The target is an antibiotic biosynthesis monooxygenase from a Saprospirales bacterium. The site spans a helical stretch and neighbouring strands and loops, combining hydrophobic side chains with charged ones.

Target sequence: MIKRIVKLRIRLEEQETFKALFLQSKSTIQSFDCYHVECLQAIDNPYIFFTYSHWASVEALNEYRNSDEFATIWKKTKALFGDRAEAWSTEEVITRDNK

Starting nanobody (VHH): QVQLVESGGGSVQAGGSLRLSCAASGNIDLLYAMGWFRQGPGKEREGVASIVTDDGSTYYTDSVKGRFTISQDNAKNTIYLQMNSLKPEDTAMYFCAGAPPFTSDFLSVISFTYWGRGTQVTVSS

A model of the two together, with the target as the first chain:
Amino acid sequence: MIKRIVKLRIRLEEQETFKALFLQSKSTIQSFDCYHVECLQAIDNPYIFFTYSHWASVEALNEYRNSDEFATIWKKTKALFGDRAEAWSTEEVITRDNK
Amino acid sequence: QVQLVESGGGSVQAGGSLRLSCAASGNIDLLYAMGWFRQGPGKEREGVASIVTDDGSTYYTDSVKGRFTISQDNAKNTIYLQMNSLKPEDTAMYFCAGAPPFTSDFLSVISFTYWGRGTQVTVSS
Repeated sequence: MIKRIVKLRIRLEEQETFKALFLQSKSTIQSFDCYHVECLQAIDNPYIFFTYSHWASVEALNEYRNSDEFATIWKKTKALFGDRAEAWSTEEVITRDNK
Repeated sequence: QVQLVESGGGSVQAGGSLRLSCAASGNIDLLYAMGWFRQGPGKEREGVASIVTDDGSTYYTDSVKGRFTISQDNAKNTIYLQMNSLKPEDTAMYFCAGAPPFTSDFLSVISFTYWGRGTQVTVSS
């Protein structure tokens, strides 16, 4: 299970456009075995957004990232950037008391 | 889909130079970054150099800094690796690789999803 974090810096004049683009894209993203995706905006800095998503596997994430659907979403999204996006694929840190 | 085709490998004496090329075709919008990885005999594949296609930022593993230069020709969807002052430890199969958008680690194998077939570089002492 992959928990993916994307940090986006969206030009201030494009924020409503970006929010609309995320909403339009959500069902497409979830069709690639993404069982959770949400968009977050920094409270103190509206320039900064995050997407937080859960993927069944690295393979599921890569199927999306290699798709024509993603290429279309990416092209529209990068037109709105004020600066480079950053992304991390993470896994939950599991700590067991009996280990 | 994206296809990557390497060329320019070969054999050279230590201290020599080689220039690798990698031509990309297919859905170029999926190529946010391109780079070179290498795998020596009995070793894991490791990042060598990479470039972010949109802004031209470059990244190098420490062992090649000052000796290798990555560059791009966006009109030809091609990257190059100029390898100078070659050492026997540079002997490896060199792979061209591509990373899709939303990649943040440009020297990690796990970040790259498109791979060429590789070109052999052999450096004799």

All structures and outcomes here are computed from a model's view of the interface, not measured. Numbering is sequential along each chain rather than by an antibody scheme.

At the start, the binder's CDR3 sets P101 and F102 against target F70 and W74. CDR1 lies along the helical stretch, while CDR2 pairs D54 and D55 with target K78 and R84.

The first mutant, P100M in CDR3, is a poorer predicted binder than the start. The proline rests against target R65 and hydrogen bonds to it through the backbone. With methionine the model cannot place the binder confidently, so there are no new contacts to interpret.

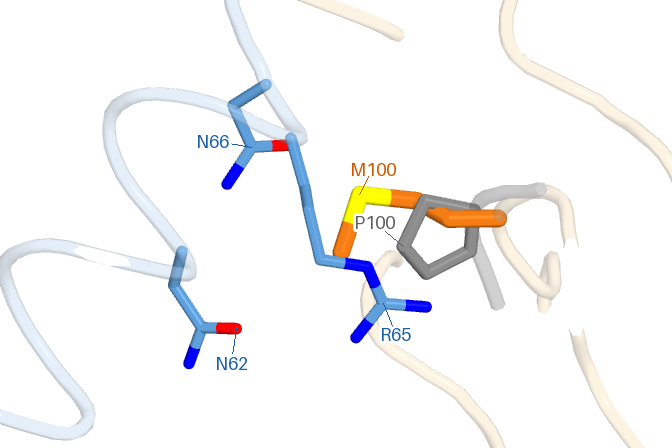
P100M near target N62, R65 and N66, with the old side chain in gray, the new one in orange and target residues in blue. The close-ups each come from a single predicted structure, whose polar contacts are dashed; the text goes by what most predictions agree on, which may be fewer bonds.

L30F in CDR1 lowers predicted affinity. The leucine sits against target N66 and A71, and the mutant has no reliable binding geometry. A rigid ring may be too bulky for that helical surface.

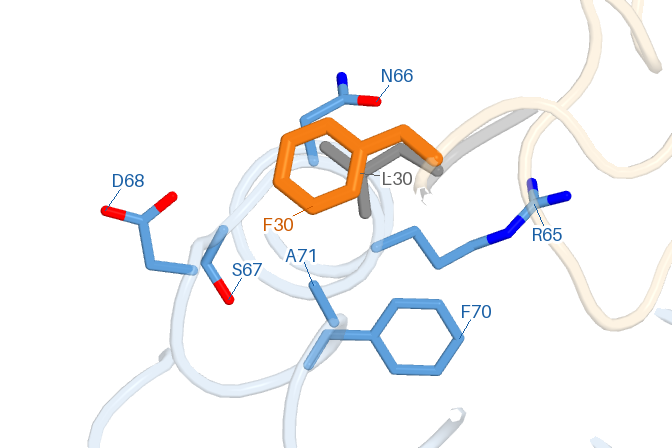
L30F beside target N66, F70 and A71.

S104F in CDR3 is predicted to impair binding. Serine hydrogen bonds to the backbone of target A87, which a phenylalanine side chain cannot do. That is a plausible cost, though the modelled complex is too uncertain to confirm it.

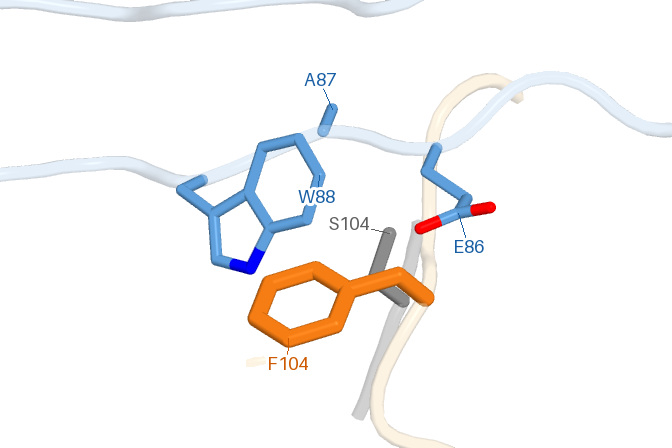
S104F with target E86, A87 and W88.

F102L leaves predicted affinity about the same, and phenylalanine stays. Leucine keeps the backbone hydrogen bonds to target R4 and R65 and much of the hydrophobic contact, giving up L8 and F81 while reaching A87. Elsewhere, binder Y32 loses target W74 and binder S57 loses target R84, apparently at little net cost.

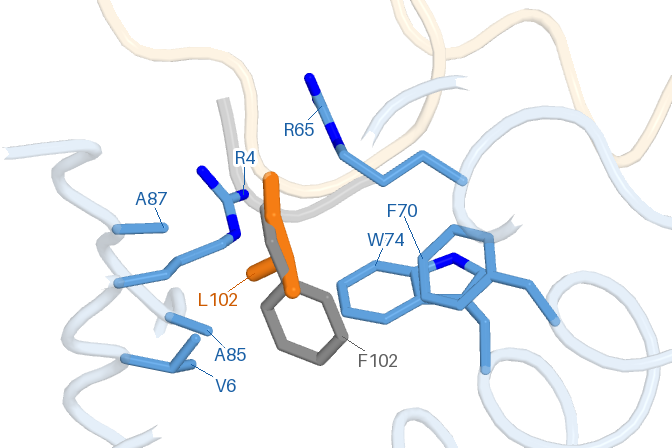
F102L among target V6, F70, W74, A85 and A87.

With N27R in CDR1, predicted affinity is higher, and this mutant becomes the current lead. The asparagine's hydrogen bond to target D68 turns into a salt bridge. Pairing a positive side chain with that carboxylate probably explains the gain, which comes even though binder T113 loses contact with target N62.

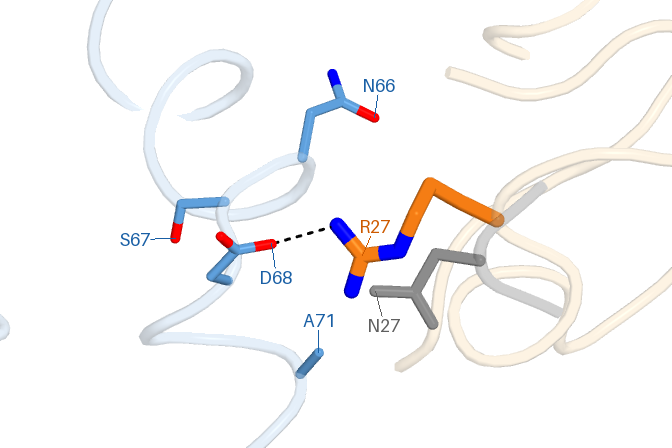
N27R near target N66, D68 and A71.

S111D in CDR3 makes the nanobody less likely to bind than the current lead, by the model. The serine has no consistent partner, whereas aspartate forms a salt bridge with target R4 and a backbone hydrogen bond to R65. Further contacts appear with target E86, V58 and N62. These gains don't explain the result, though stripping water from the new charge could be costly.

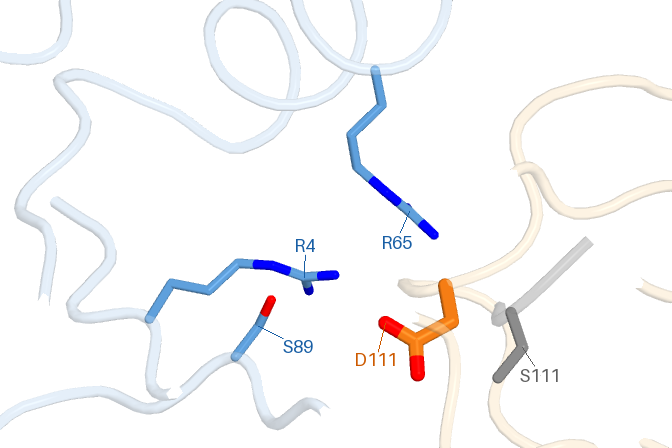
S111D with target R4, R65 and S89.

F102Y/S104A is a poorer predicted binder. Tyrosine stays against target V6, F70, W74 and A85 but loses L8, F81 and the backbone hydrogen bond to R65. Alanine trades the serine's hydrogen bond to target A87 for contact with E86. Either change could be responsible.

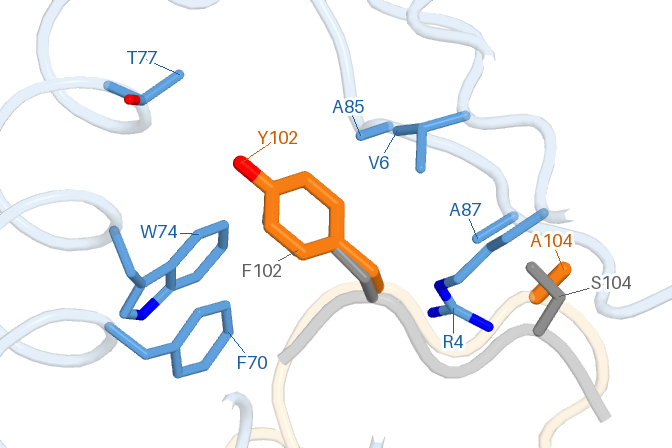
F102Y/S104A with target V6, F70, W74, A85 and A87.

For D29G/Y32F in CDR1, predicted affinity is far lower. In the current lead, D29 only grazes target A71 and W74, while Y32 lies against W74 and R84. The mutant yields no trustworthy placement. Glycine may loosen the loop, or the lost charge or hydroxyl may matter, but these effects cannot be separated.

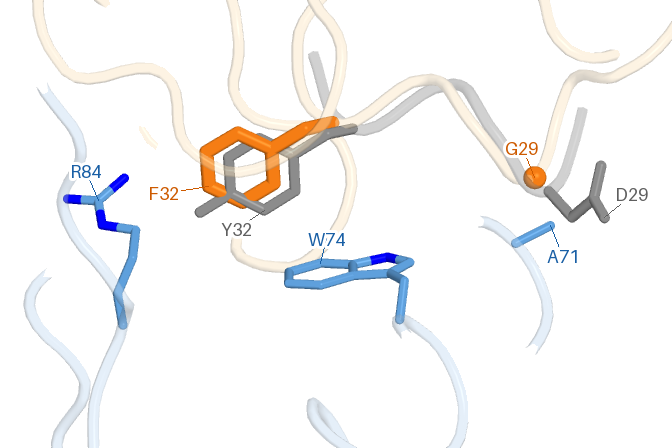
D29G/Y32F near target A71, W74 and R84.

P100L/F102Y is predicted to improve binding, and both changes join N27R in the current lead. Leucine keeps the proline's contact with target R65 and extends to N66. Tyrosine holds V6, F70, W74, F81 and A85 and the backbone bond to R4, though it loses L8 and the backbone bond to R65.

The added packing at position 100 may help, but neither change is tested alone. Since methionine there lowered predicted affinity in the starting design, a larger hydrophobic side chain is not a sufficient explanation.

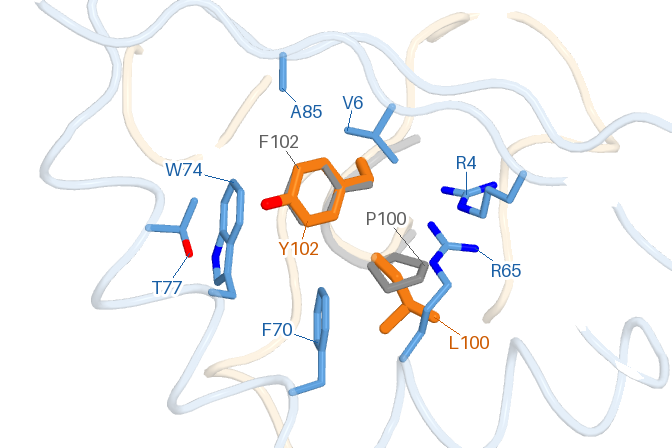
P100L/F102Y with target R4, V6, R65, F70 and W74.

S57D in CDR2 makes no appreciable difference to predicted binding and is not kept. A hydrogen bond to target R84 becomes a salt bridge. Binder D55 already pairs with that arginine, so another carboxylate may have little to add.

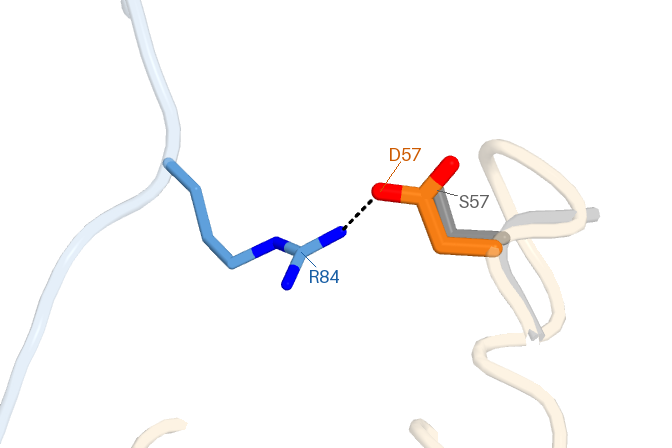
S57D beside target R84.

Y114Q in CDR3 gives a better predicted binder and is carried forward. Tyrosine hydrogen bonds to target N66, whereas glutamine only brushes it, so the contacts don't account for the improvement. Perhaps the smaller side chain lets the loop settle more comfortably.

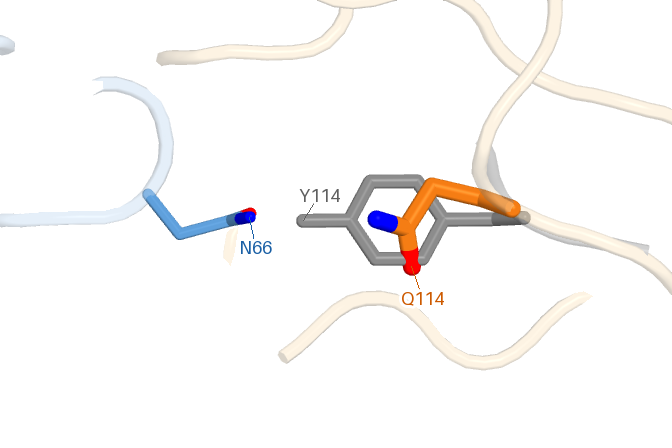
Y114Q beside target N66.

Y102I is predicted to impair binding severely. In the current lead, the tyrosine reaches target V6, L8, F70, W74, F81 and A85. Of these, isoleucine keeps only W74 and A85, shifting toward E86 and A87. New hydrogen bonds form to target R65 and A85, but binder S57 and T103 lose theirs to R84 and R65.

Leucine was tolerated here in the starting design and still reached V6 and F70. The likely problem is therefore the shape of isoleucine, which branches next to the backbone, more than the absence of a ring.

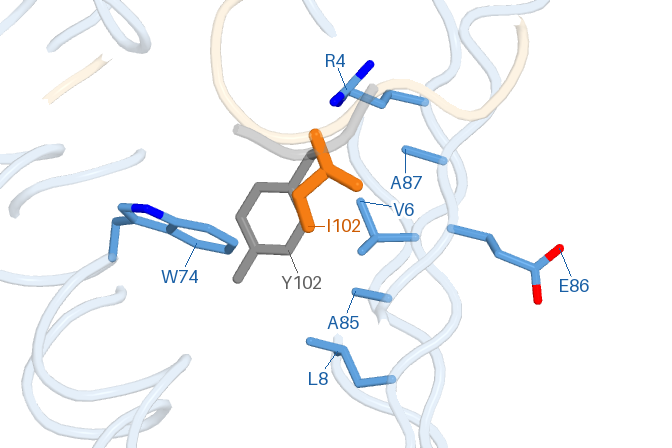
Y102I among target V6, L8, W74, A85 and E86.

By the model, V52R/Y102W is far less likely to bind. Binder V52 in CDR2 has only marginal contact with target R84, while Y102 occupies the hydrophobic pocket, and no dependable arrangement emerges once both are replaced. Arginine could repel R84 and tryptophan could overfill the pocket, but neither idea is tested separately.

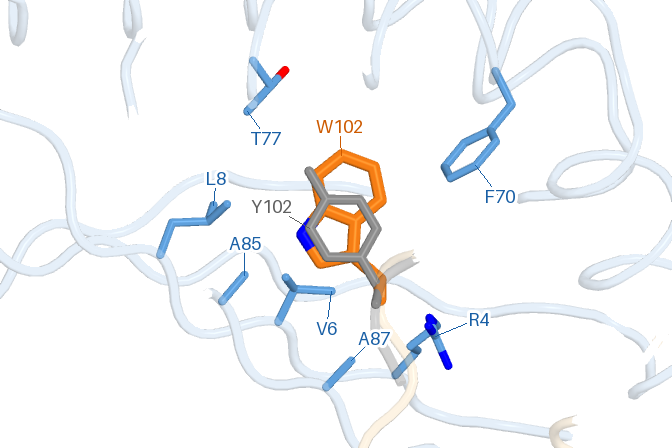
Y102W with target V6, L8, F70 and A85.

Predicted affinity drops with S104H. Histidine keeps a hydrogen bond to the backbone of target A87, adds one to W88, and lies against E86 and W88. The richer contacts don't explain the loss, although accommodating a ring might strain the loop.

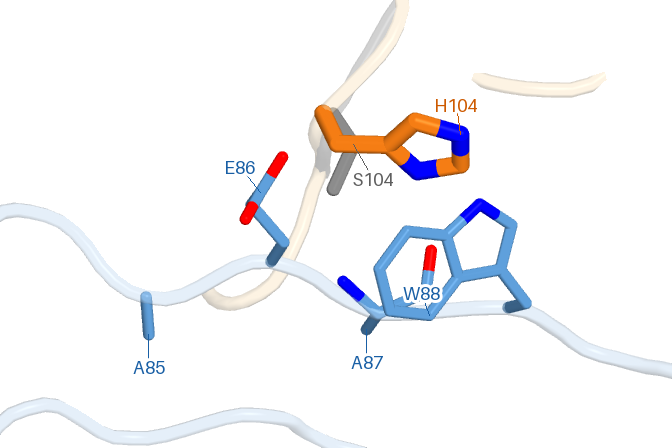
S104H near target E86, A87 and W88.

T103Q in CDR3 is a poorer predicted binder than the current lead. Threonine hydrogen bonds to target R65, while glutamine merely skims R65, A85, E86 and A87. The longer side chain seems unable to put its polar group where the short hydroxyl sits, and a new contact between binder S104 and target W88 does not compensate.

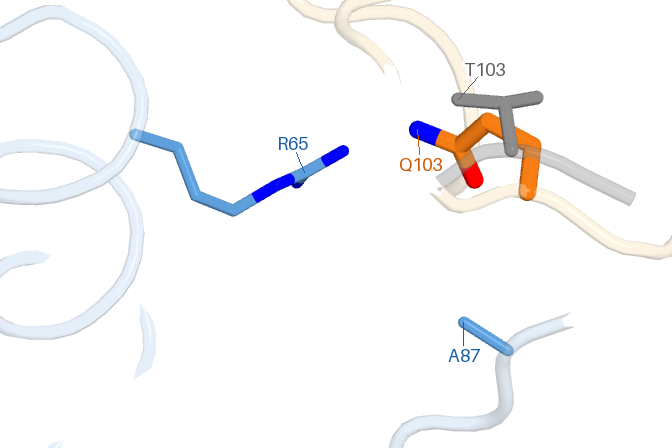
T103Q with target R65 and A87.

S104A on its own lowers predicted affinity. Removing the hydroxyl removes the hydrogen bond to the backbone of target A87 and leaves only a faint contact. This suggests that alanine contributed to the F102Y/S104A result. Together with the phenylalanine and histidine mutants, it implies that the position needs both small size and a hydrogen-bonding group.

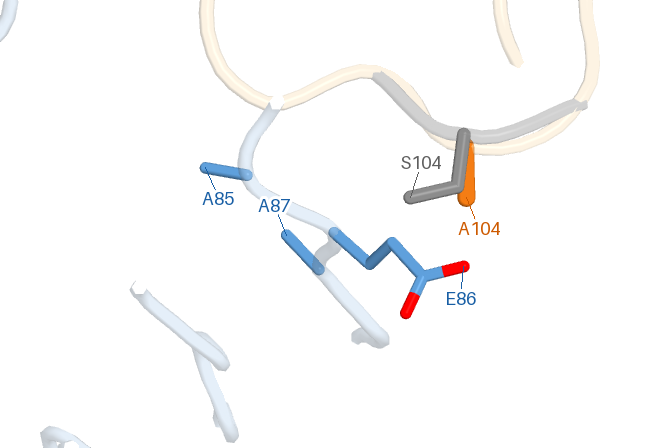
S104A beside target A85, E86 and A87.

The best design overall is N27R/P100L/F102Y/Y114Q. It is a far better predicted binder than the start, although confidence in its modelled interface is only moderate.

Final sequence: QVQLVESGGGSVQAGGSLRLSCAASGRIDLLYAMGWFRQGPGKEREGVASIVTDDGSTYYTDSVKGRFTISQDNAKNTIYLQMNSLKPEDTAMYFCAGALPYTSDFLSVISFTQWGRGTQVTVSS

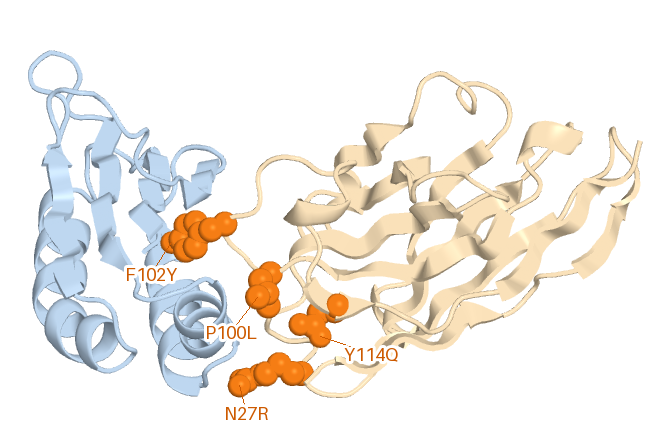
The final complex, with the target in pale blue, the binder in pale orange and the side chains changed by N27R/P100L/F102Y/Y114Q as orange spheres.

For this target, the predictions favor a CDR3 that fills the pocket formed by target V6, L8, F70, W74, F81 and A85. Tyrosine or phenylalanine at binder position 102 does this, with P101 alongside, and leucine is tolerated in the starting background. Next to it they favor short hydroxyl side chains, with T103 bonding to target R65 and S104 to the backbone of A87. Leucine at 100 is favored in combination with Y102, and glutamine is preferred to tyrosine at 114.

Around that core, the model prefers arginine at binder position 27, opposite target D68. The best design also retains L30 and Y32 against the helical stretch, D54 paired with target K78, and D55, S57 and Y59 around target R84.

The changes to avoid, on these predictions, are isoleucine at 102, methionine at 100, phenylalanine at 30, glutamine at 103, alanine or a bulky ring at 104, aspartate at 111, and the pairs D29G/Y32F and V52R/Y102W. An extra salt bridge or hydrogen bond does not by itself raise predicted affinity at this site.